# Mutating a minibinder against a group II intron maturase

The binder covers a mostly helical surface on a group II intron maturase from Actinomycetes, where aromatic and small nonpolar side chains lie among arginines and lysines.

Target sequence: MAFDKNRKQVYTGFLPAVSPDKLTEMSRKLAAWRIHRRTNQTLSEIARWLNPVLRGWFNYFTVFYPSRVKPLCERIDRHLMRWAQWKYERFKRSDKKARQWLKAVRERAPRLFAHWELRY

Starting binder, 72 residues: MDEELESVEALEEFIEFLDKGDDPESIKKKLEYYERNMSKEAVEFVLKFARYFADDNYDDVFEEFKRRLRRR

The two are predicted to dock like this:
């Protein structure tokens, strides 16, 4: 009934087998933050509160869920693109312009968001 | 100082400024402000991407500033 000294090894060995469910859980948490509604903030202000959370996530999950790190980073970027589309009239109807803007920002300031330091 | 962050914030500000639909003279004055208060590299970043996002109405203004920066 109760797990003993092998409990951490069992959970570690089990975690890779449930990776798809963990990505869904993290994506749900990410969506619940409603980043796109923070149009009264600058991108750097969003990064300031988001980065500590991202660092905690990735310090843990790069060890246990490495195959899911890239899809999660891409989902974070989609929320940032959506934020730009909500904030700026010029991007509102253009996924392409919002994507190009975010790419330009990342290339110019690759350490602005914690997840941008990862390769994806 | 984080020059990279400064230029990103300037680009955000400029895009918001373009959304207001201001006339070419107002756009010119805003670019002159950036030129006086930011490094050449930061202004070049703003010009490179702001032009992509701006209307054709501002092409002459952007070309003049592009020439001005190259002479410096």
């Amino acid at each position: 009934m109760a797990f003993d000294k092998n409990r951490k090894q069992v959970y570690t060995g089990f975690l890779p087998a449930v990776s798809p469910d963990k990505l869904t859980e993290m994506s749900r948490k990410l969506a619940a933050w409603r980043i796109h509604r923070r149009t009264n903030q600058t991108l750097s202000e969003i990064a300031r509160w988001l980065n500590p959370v991202l660092r905690g996530w990735f310090n843990y999950f790069t060890v246990f869920y490495p195959s899911r790190v890239k899809p999660l980073c891409e989902r974070i970027d989609r929320h940032l693109m959506r934020w730009a589309q909500w904030k700026y009239e010029r991007f509102k109807r253009s996924d392409k312009k919002a994507r190009q803007w975010l790419k330009a920002v990342r290339e110019r300031a690759p350490r602005l968001f914690a997840h941008w330091e990862l390769r994806y | 100082m984080d020059e990279e962050l400064e230029s990103v914030e300037a680009l955000e500000e400029f895009i918001e400024f373009l959304d207001k639909g201001d006339d070419p003279e107002s756009i010119k004055k805003k670019l002159e402000y950036y030129e006086r208060n930011m490094s050449k590299e930061a202004v070049e970043f703003v010009l490179k991407f702001a032009r992509y996002f701006a209307d054709d109405n501002y092409d002459d203004v952007f070309e003049e500033f592009k020439r001005r920066l190259r002479r410096r």

Every structure and outcome here comes from a model's prediction, not from an experiment.

Binder helix 1 runs from target Arg108 past Trp101 to Tyr88 and Arg90, while helix 3 meets target Phe91, Lys97, Trp101, Ala104 and Arg108. All mutations are in the binder, and each mutant is made from the template, the best design so far.

## Asparagine in place of Leu18, methionine in place of Phe45

Leu18 (helix 1) touches target Arg90 and hydrogen-bonds to it through its backbone. Phe45 (helix 3) rests against target Ala104 and Arg108. Should these mutations be avoided?

Result: Yes, predicted binding drops sharply, and the binder cannot be placed reliably. Lost nonpolar packing is a likely cause, though either mutation could be responsible.

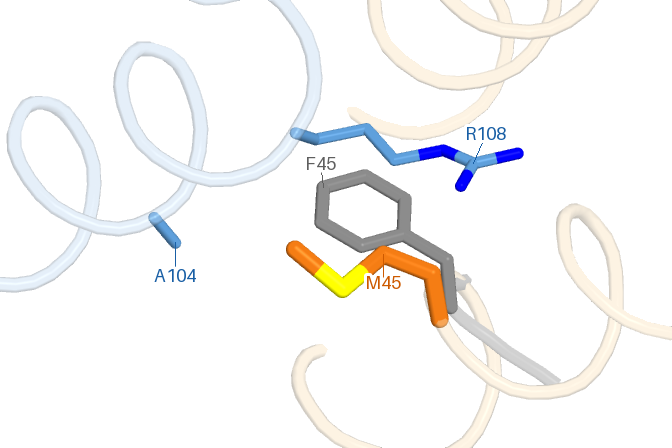
Methionine (orange) in place of Phe45 (gray), with target Ala104 and Arg108 (blue). Here and below, any dashes link polar atoms that lie close in one sampled model; the description keeps to bonds found in a majority of the models.

## Methionine in place of Tyr34

Tyr34 (helix 2) makes no lasting target contact. Would this mutant be a stronger or a weaker candidate for binding?

Result: Stronger, the prediction suggests, and it becomes the template. Met34 also stays off the target. Elsewhere, binder Lys48 and Asp55 gain salt bridges to target Glu107 and Lys97, and binder Phe53 reaches target Gln100, while binder Glu9 and Glu12 lose hydrogen bonds. The effect is presumably indirect, perhaps through helix packing.

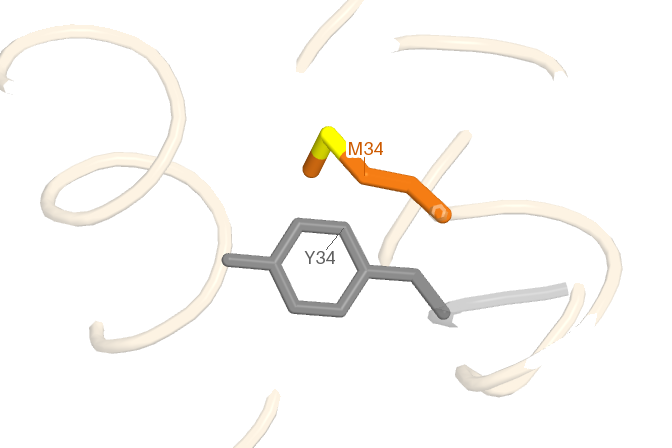
Methionine in place of Tyr34, with no target residue near enough to draw.

## Tyrosine in place of Leu11, alanine in place of Phe49

Leu11 (helix 1) now only grazes target Trp101 and Ala104, and Phe49 (helix 3) lies against that alanine. True or false: this mutant no longer binds as well as the template.

Result: False; it is predicted to bind better and becomes the template. Tyr11 settles against target Trp101, Ala104 and Val105, while Ala49 hardly reaches the surface. Binder Glu12 gains contacts with target Leu43 and Lys87, though binder Lys48 and Asp55 each lose a salt bridge. Shrinking one side chain may make room for the other's ring, but neither is tested alone here.

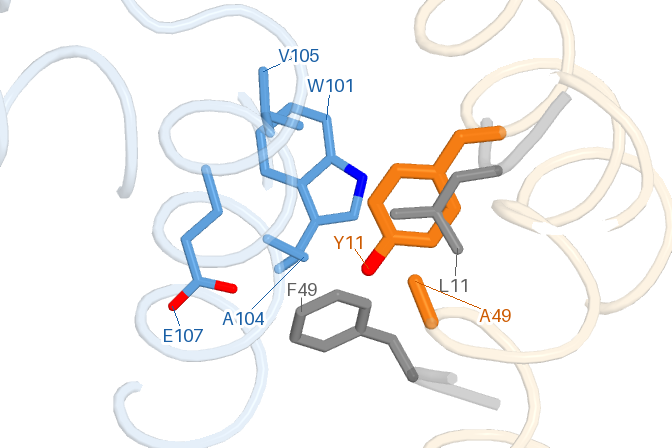
Tyrosine in place of Leu11 and alanine in place of Phe49, with target Trp101, Ala104, Val105 and Glu107.

## Asparagine in place of Phe45, aspartate in place of Phe53

Phe45 covers target Ala104 and Arg108. Phe53 (helix 3) nestles among target Phe91, Lys97, Gln100 and Trp101, its backbone hydrogen-bonded to target Arg90. Is binding preserved?

Result: No, predicted binding is greatly reduced, and no dependable arrangement of the complex emerges. Short polar side chains probably cannot cover the surface these rings bury.

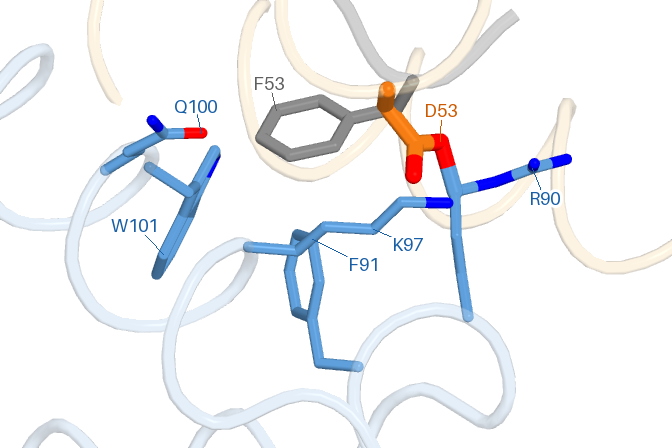
Aspartate in place of Phe53, with target Arg90, Phe91, Lys97, Gln100 and Trp101.

## Histidine in place of Phe53

Phe53 occupies the pocket beside target Phe91 and Trp101. Is histidine an upgrade for binding?

Result: No, it is a predicted downgrade. His53 touches target Arg90, Phe91 and Lys97 but loses Gln100 and Trp101, and binder Tyr11 slips off target Ala104. The smaller, more polar ring seems to fill the pocket only partly.

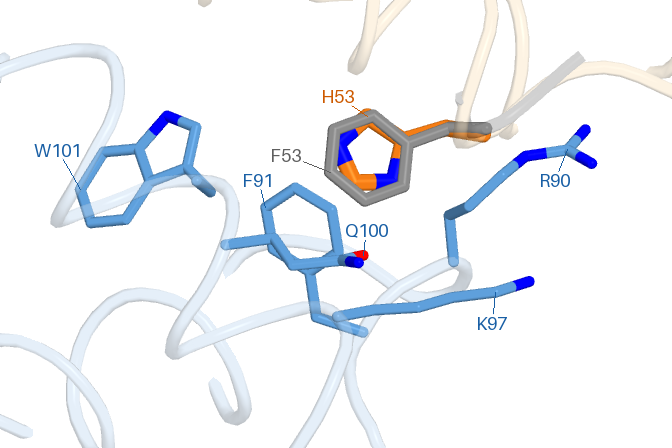
Histidine in place of Phe53, with target Arg90, Phe91, Lys97, Gln100 and Trp101.

## Glutamine in place of Asp22, glutamate in place of Phe53

Asp22, in a loop, forms a salt bridge with target Arg90, and Phe53 fills its pocket. Should these mutations be avoided?

Result: Yes, modelled binding falls steeply. Gln22 loses the salt bridge. Glu53 keeps the backbone hydrogen bond but packs against only target Phe91. A charge probably suits this pocket poorly, though the lost bridge may contribute.

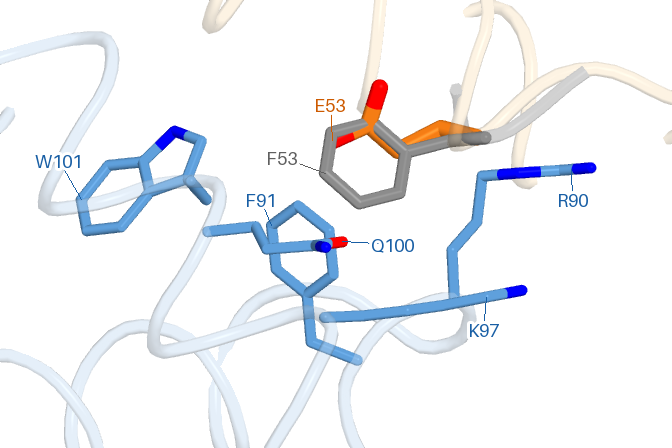
Glutamate in place of Phe53, with target Arg90, Phe91, Lys97, Gln100 and Trp101.

## Aspartate in place of Glu4, tryptophan in place of Tyr52

Glu4 (helix 1) leans on target Ala109, and Tyr52 (helix 3) brushes target Gln100. Would this mutant be a stronger or a weaker candidate?

Result: Weaker, by prediction. Asp4 keeps its contact and adds packing and a salt bridge with target Arg108, while Trp52 finds no steady partner. These contacts do not explain the decline.

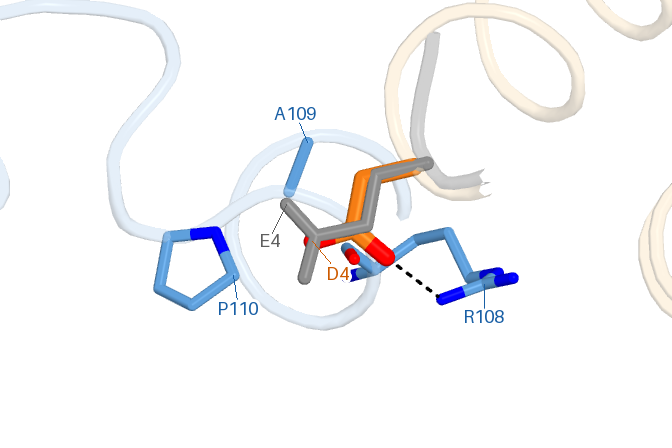
Aspartate in place of Glu4, with target Arg108, Ala109 and Pro110.

## Aspartate in place of Glu16, histidine in place of Tyr52

Glu16 (helix 1) skims target Tyr88, as Tyr52 does target Gln100. True or false: this mutant no longer binds as well as the template.

Result: False; it is expected to bind about as well, and the template stays. Both contacts remain faint, so little seems to be at stake.

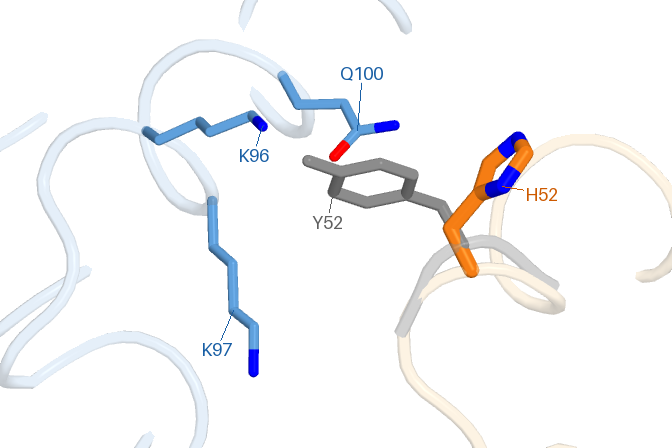
Histidine in place of Tyr52, with target Lys96, Lys97 and Gln100.

## Phenylalanine in place of Glu16, tyrosine in place of Phe45

Glu16 scarcely meets target Tyr88, whereas Phe45 sits against target Ala104 and Arg108. Is binding preserved?

Result: No, computed binding is much reduced. Phe16 packs against target Tyr88. Tyr45 still touches target Arg108 but trades its packing on Ala104 for hydrogen bonds to the target backbone at Ala104 and Val105. Burying a hydroxyl may cost more than those bonds repay, although Phe16 could also be responsible.

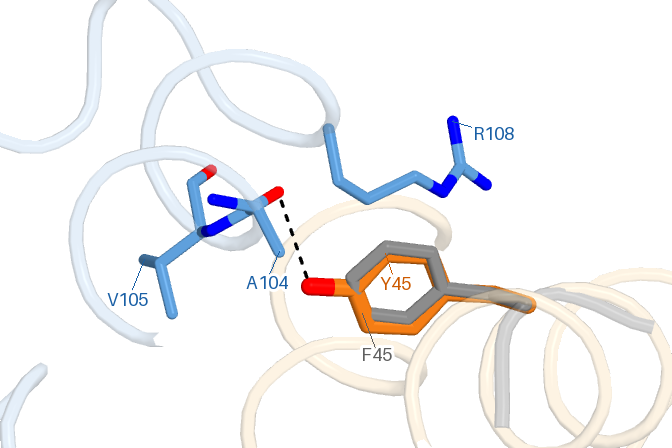
Tyrosine in place of Phe45, with target Ala104, Val105 and Arg108.

## Glycine in place of Ala50

Ala50 (helix 3) has no regular partner on the target. Is glycine an upgrade?

Result: No, it is a predicted sideways move and is not kept. Gly50 likewise stays off the target, and glycine's tendency to loosen helices has no evident cost.

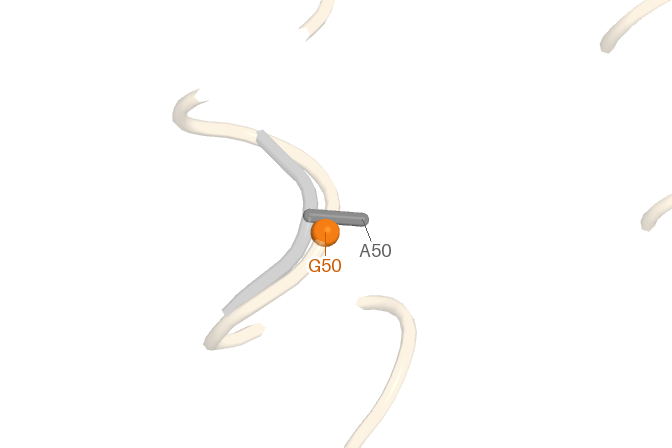
Glycine in place of Ala50, with no target residue near enough to draw.

## Glutamate in place of Pro24, proline in place of Tyr52

Pro24 (helix 2) lies off the interface, and Tyr52 just reaches target Gln100. Should these mutations be avoided?

Result: No, they boost predicted binding, and this mutant becomes the template. Pro52 packs against target Gln100, while Glu24 remains off the interface. Proline often disrupts helices, but near this helix's end it may help position binder Phe53. Either mutation could account for the gain.

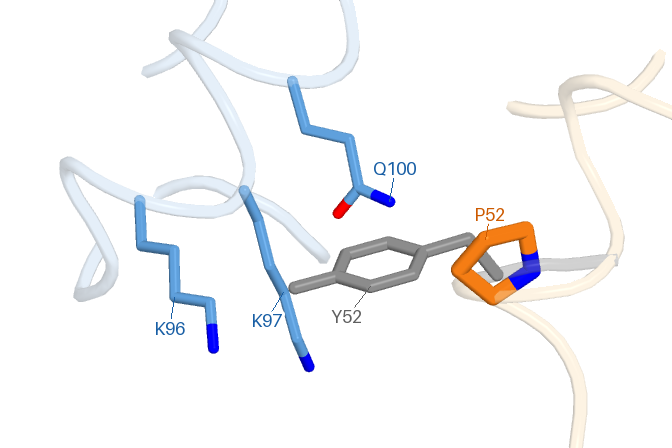
Proline in place of Tyr52, with target Lys96, Lys97 and Gln100.

## Glutamine in place of Glu4, proline in place of Phe53

Glu4 now lies against target Arg108 and Ala109, and Phe53 holds its pocket. Would this mutant be a stronger or a weaker candidate?

Result: Far weaker, the model suggests. Gln4 keeps the same contacts, but Pro53 merely grazes target Arg90, and binder Tyr11, Asp19 and Pro52 each lose some packing. The emptied pocket is the likelier cause.

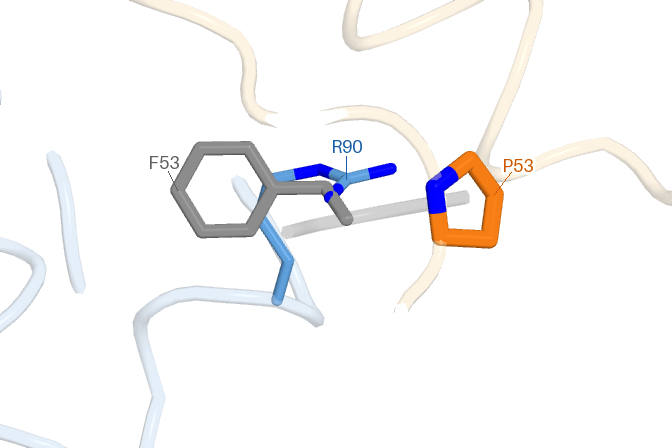
Proline in place of Phe53, with target Arg90 and the template superimposed on the mutant.

## Aspartate in place of Glu12

Glu12 (helix 1) touches target Thr42, hydrogen-bonds to target Tyr88 and the Leu43 backbone, and forms a salt bridge with target Lys87. True or false: with aspartate, the binder no longer binds as well.

Result: False; predicted binding is about equal, and the template stays. Asp12 gives up those bonds but still rests on target Tyr88 and gains a hydrogen bond to target Trp101. Binder Glu16 also settles onto that tyrosine, so the new contacts may offset the losses.

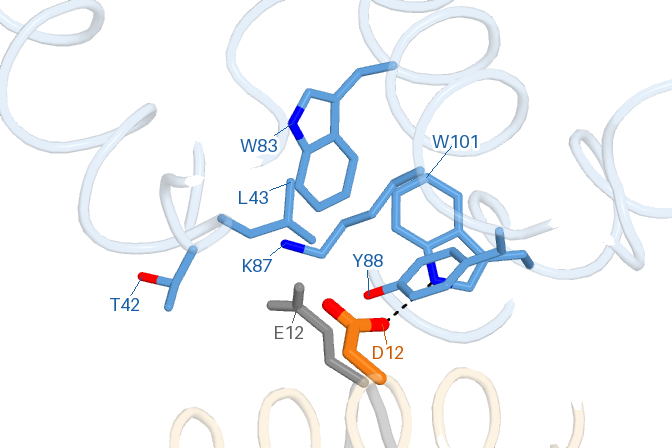
Aspartate in place of Glu12, with target Thr42, Leu43, Trp83, Lys87, Tyr88 and Trp101.

## Aspartate in place of Glu9

Glu9 (helix 1) lightly touches target Ser44. Is binding preserved?

Result: Yes, essentially preserved in the prediction, though the mutation is not kept. Asp9 hydrogen-bonds to that serine, but competition from water probably leaves such a bond worth little.

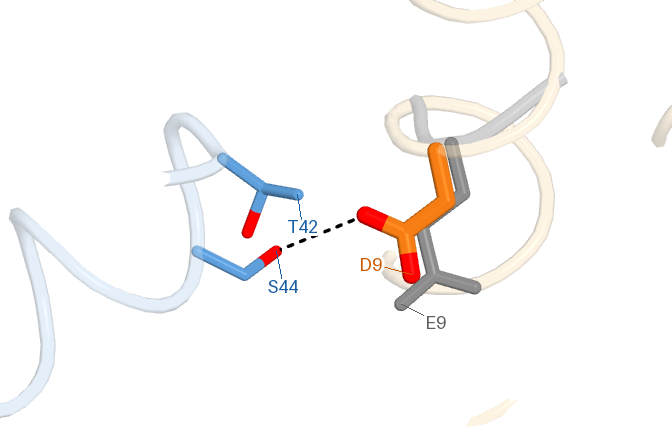
Aspartate in place of Glu9, with target Thr42 and Ser44.

## Aspartate in place of Glu3, asparagine in place of Leu5

Early in helix 1, Glu3 brushes target Arg108, and Leu5 skims target Ser44 and Leu112. Is this pair an upgrade?

Result: No, it is modelled as a sideways move, leaving the template unchanged. Both replacements make the same glancing contacts, suggesting a tolerant edge of the interface.

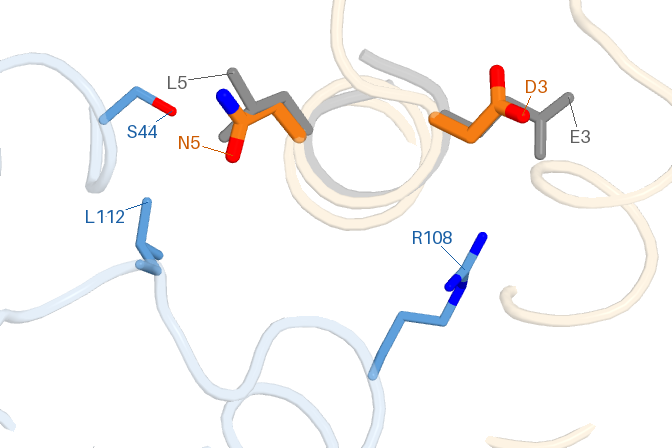
Aspartate in place of Glu3 and asparagine in place of Leu5, with target Ser44, Arg108 and Leu112.

## Leucine in place of Glu16, lysine in place of Phe53

Glu16 grazes target Tyr88, while Phe53 lies against target Phe91, Lys97, Gln100 and Trp101. Should these mutations be avoided?

Result: Yes, expected binding drops heavily. Leu16 packs against target Tyr88, but Lys53 has no stable contact, and binder Leu18 loses its hydrogen bond to target Arg90. Lysine probably fits poorly in a nonpolar pocket edged with positive charges.

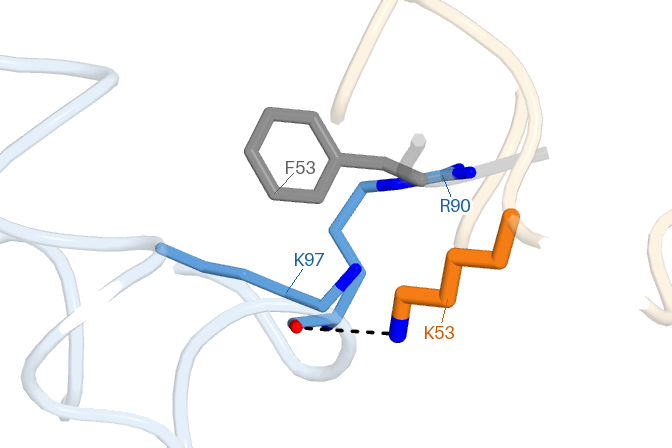
Lysine in place of Phe53, with target Arg90 and Lys97 and the template superimposed on the mutant.

## Serine in place of Tyr11

Tyr11 covers target Trp101, Ala104 and Val105. Would this mutant be a stronger or a weaker candidate?

Result: Far weaker, as computed. Ser11 loses hold of the target, and binder Phe53 leaves target Gln100. Binder Ile15 and Phe45 pick up target Trp101 and Val105, respectively, but apparently cannot make up for the missing ring. This single mutation points to a need for bulk here.

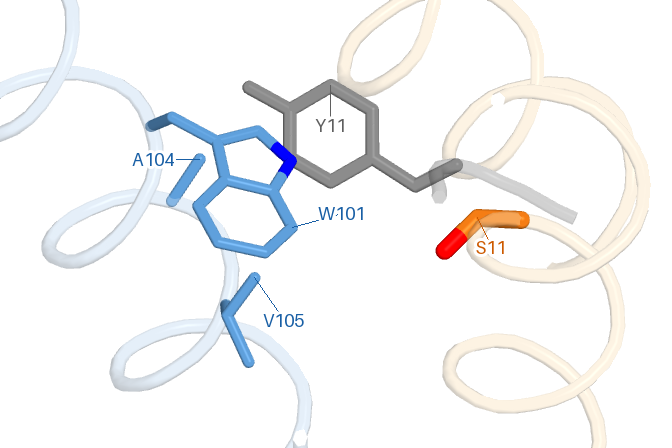
Serine in place of Tyr11, with target Trp101, Ala104 and Val105.

## Leucine in place of Tyr58

Tyr58, in a loop, has no persistent target contact. True or false: with leucine, the binder no longer binds as well.

Result: False; modelled binding is much the same, probably because Leu58 also lies outside the interface. The template stays.

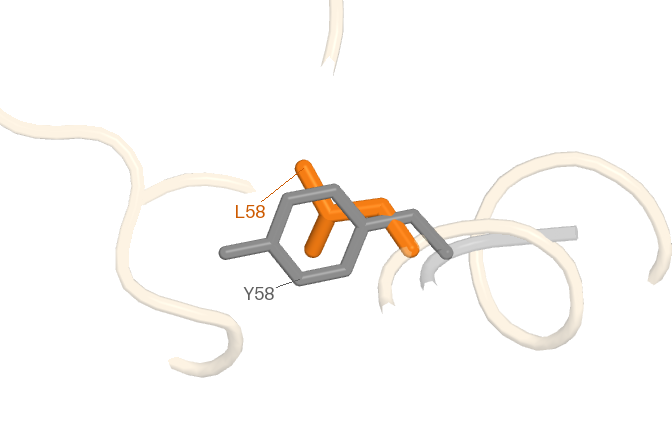
Leucine in place of Tyr58, with no target residue near enough to draw.

## Arginine in place of Phe53

Phe53 sits against target Phe91 and Trp101, flanked by Arg90 and Lys97. Is binding preserved?

Result: No, predicted binding is severely reduced. Arg53 only brushes target Gln100, binder Asp19 loses its salt bridge to target Arg90, and binder Tyr11 and Pro52 lose some packing. Charge repulsion and the missing ring probably both contribute.

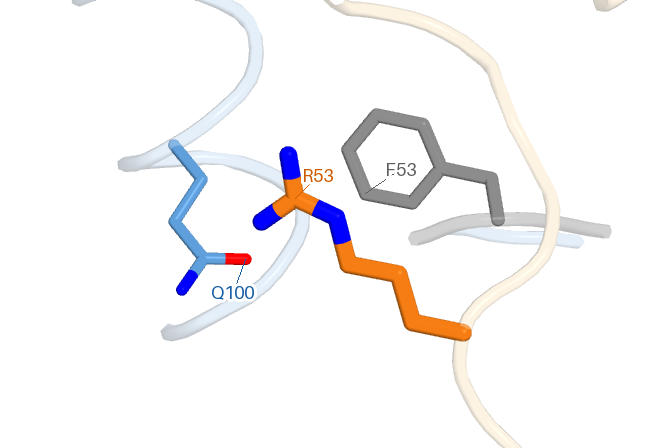
Arginine in place of Phe53, with target Gln100 and the template superimposed on the mutant.

## What the target wants from a binder

The best design carries tyrosine in place of Leu11, glutamate in place of Pro24, methionine in place of Tyr34, alanine in place of Phe49 and proline in place of Tyr52. It is predicted to bind far better than the starting design, with a confidently modelled interface.

Final sequence: MDEELESVEAYEEFIEFLDKGDDEESIKKKLEYMERNMSKEAVEFVLKAARPFADDNYDDVFEEFKRRLRRR

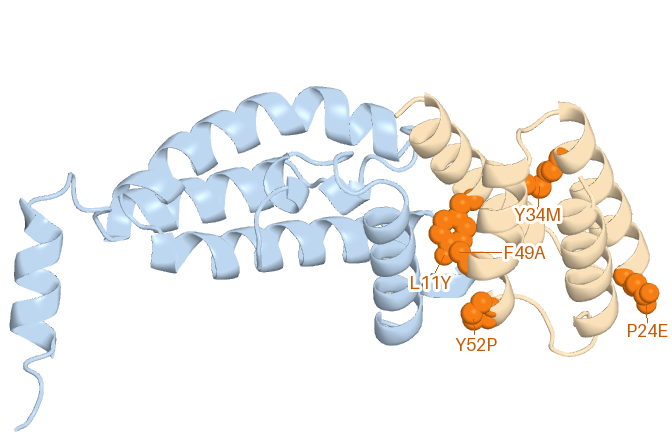
The final complex, with the target pale blue, the binder pale orange and side chains that differ from the start as orange spheres.

The predictions favor an aromatic core on the binder: Phe53 in the pocket by target Phe91 and Trp101, and Tyr11 over target Trp101, Ala104 and Val105, accompanied by the binder's small Ala49. They also appear to favor binder Phe45 against target Ala104 and Arg108, though it is never mutated alone. Met34 and the pairing of Glu24 with Pro52 help the binder for less clear reasons.

Around that core, the binder's nonpolar Ile15 and Leu18 and acidic Asp19 hold the target stretch from Tyr88 to Phe91, their separate contributions untested. Either acidic side chain serves at binder positions 9 and 12, and positions 3, 5, 50 and 58 tolerate the replacements tried.

The predictions argue against a small polar residue at binder position 11 and against histidine or arginine at 53. Paired mutations extend that warning to other charges and proline at 53, and to replacing Phe45. They favor keeping the target's nonpolar surface covered over adding polar bonds around its rim.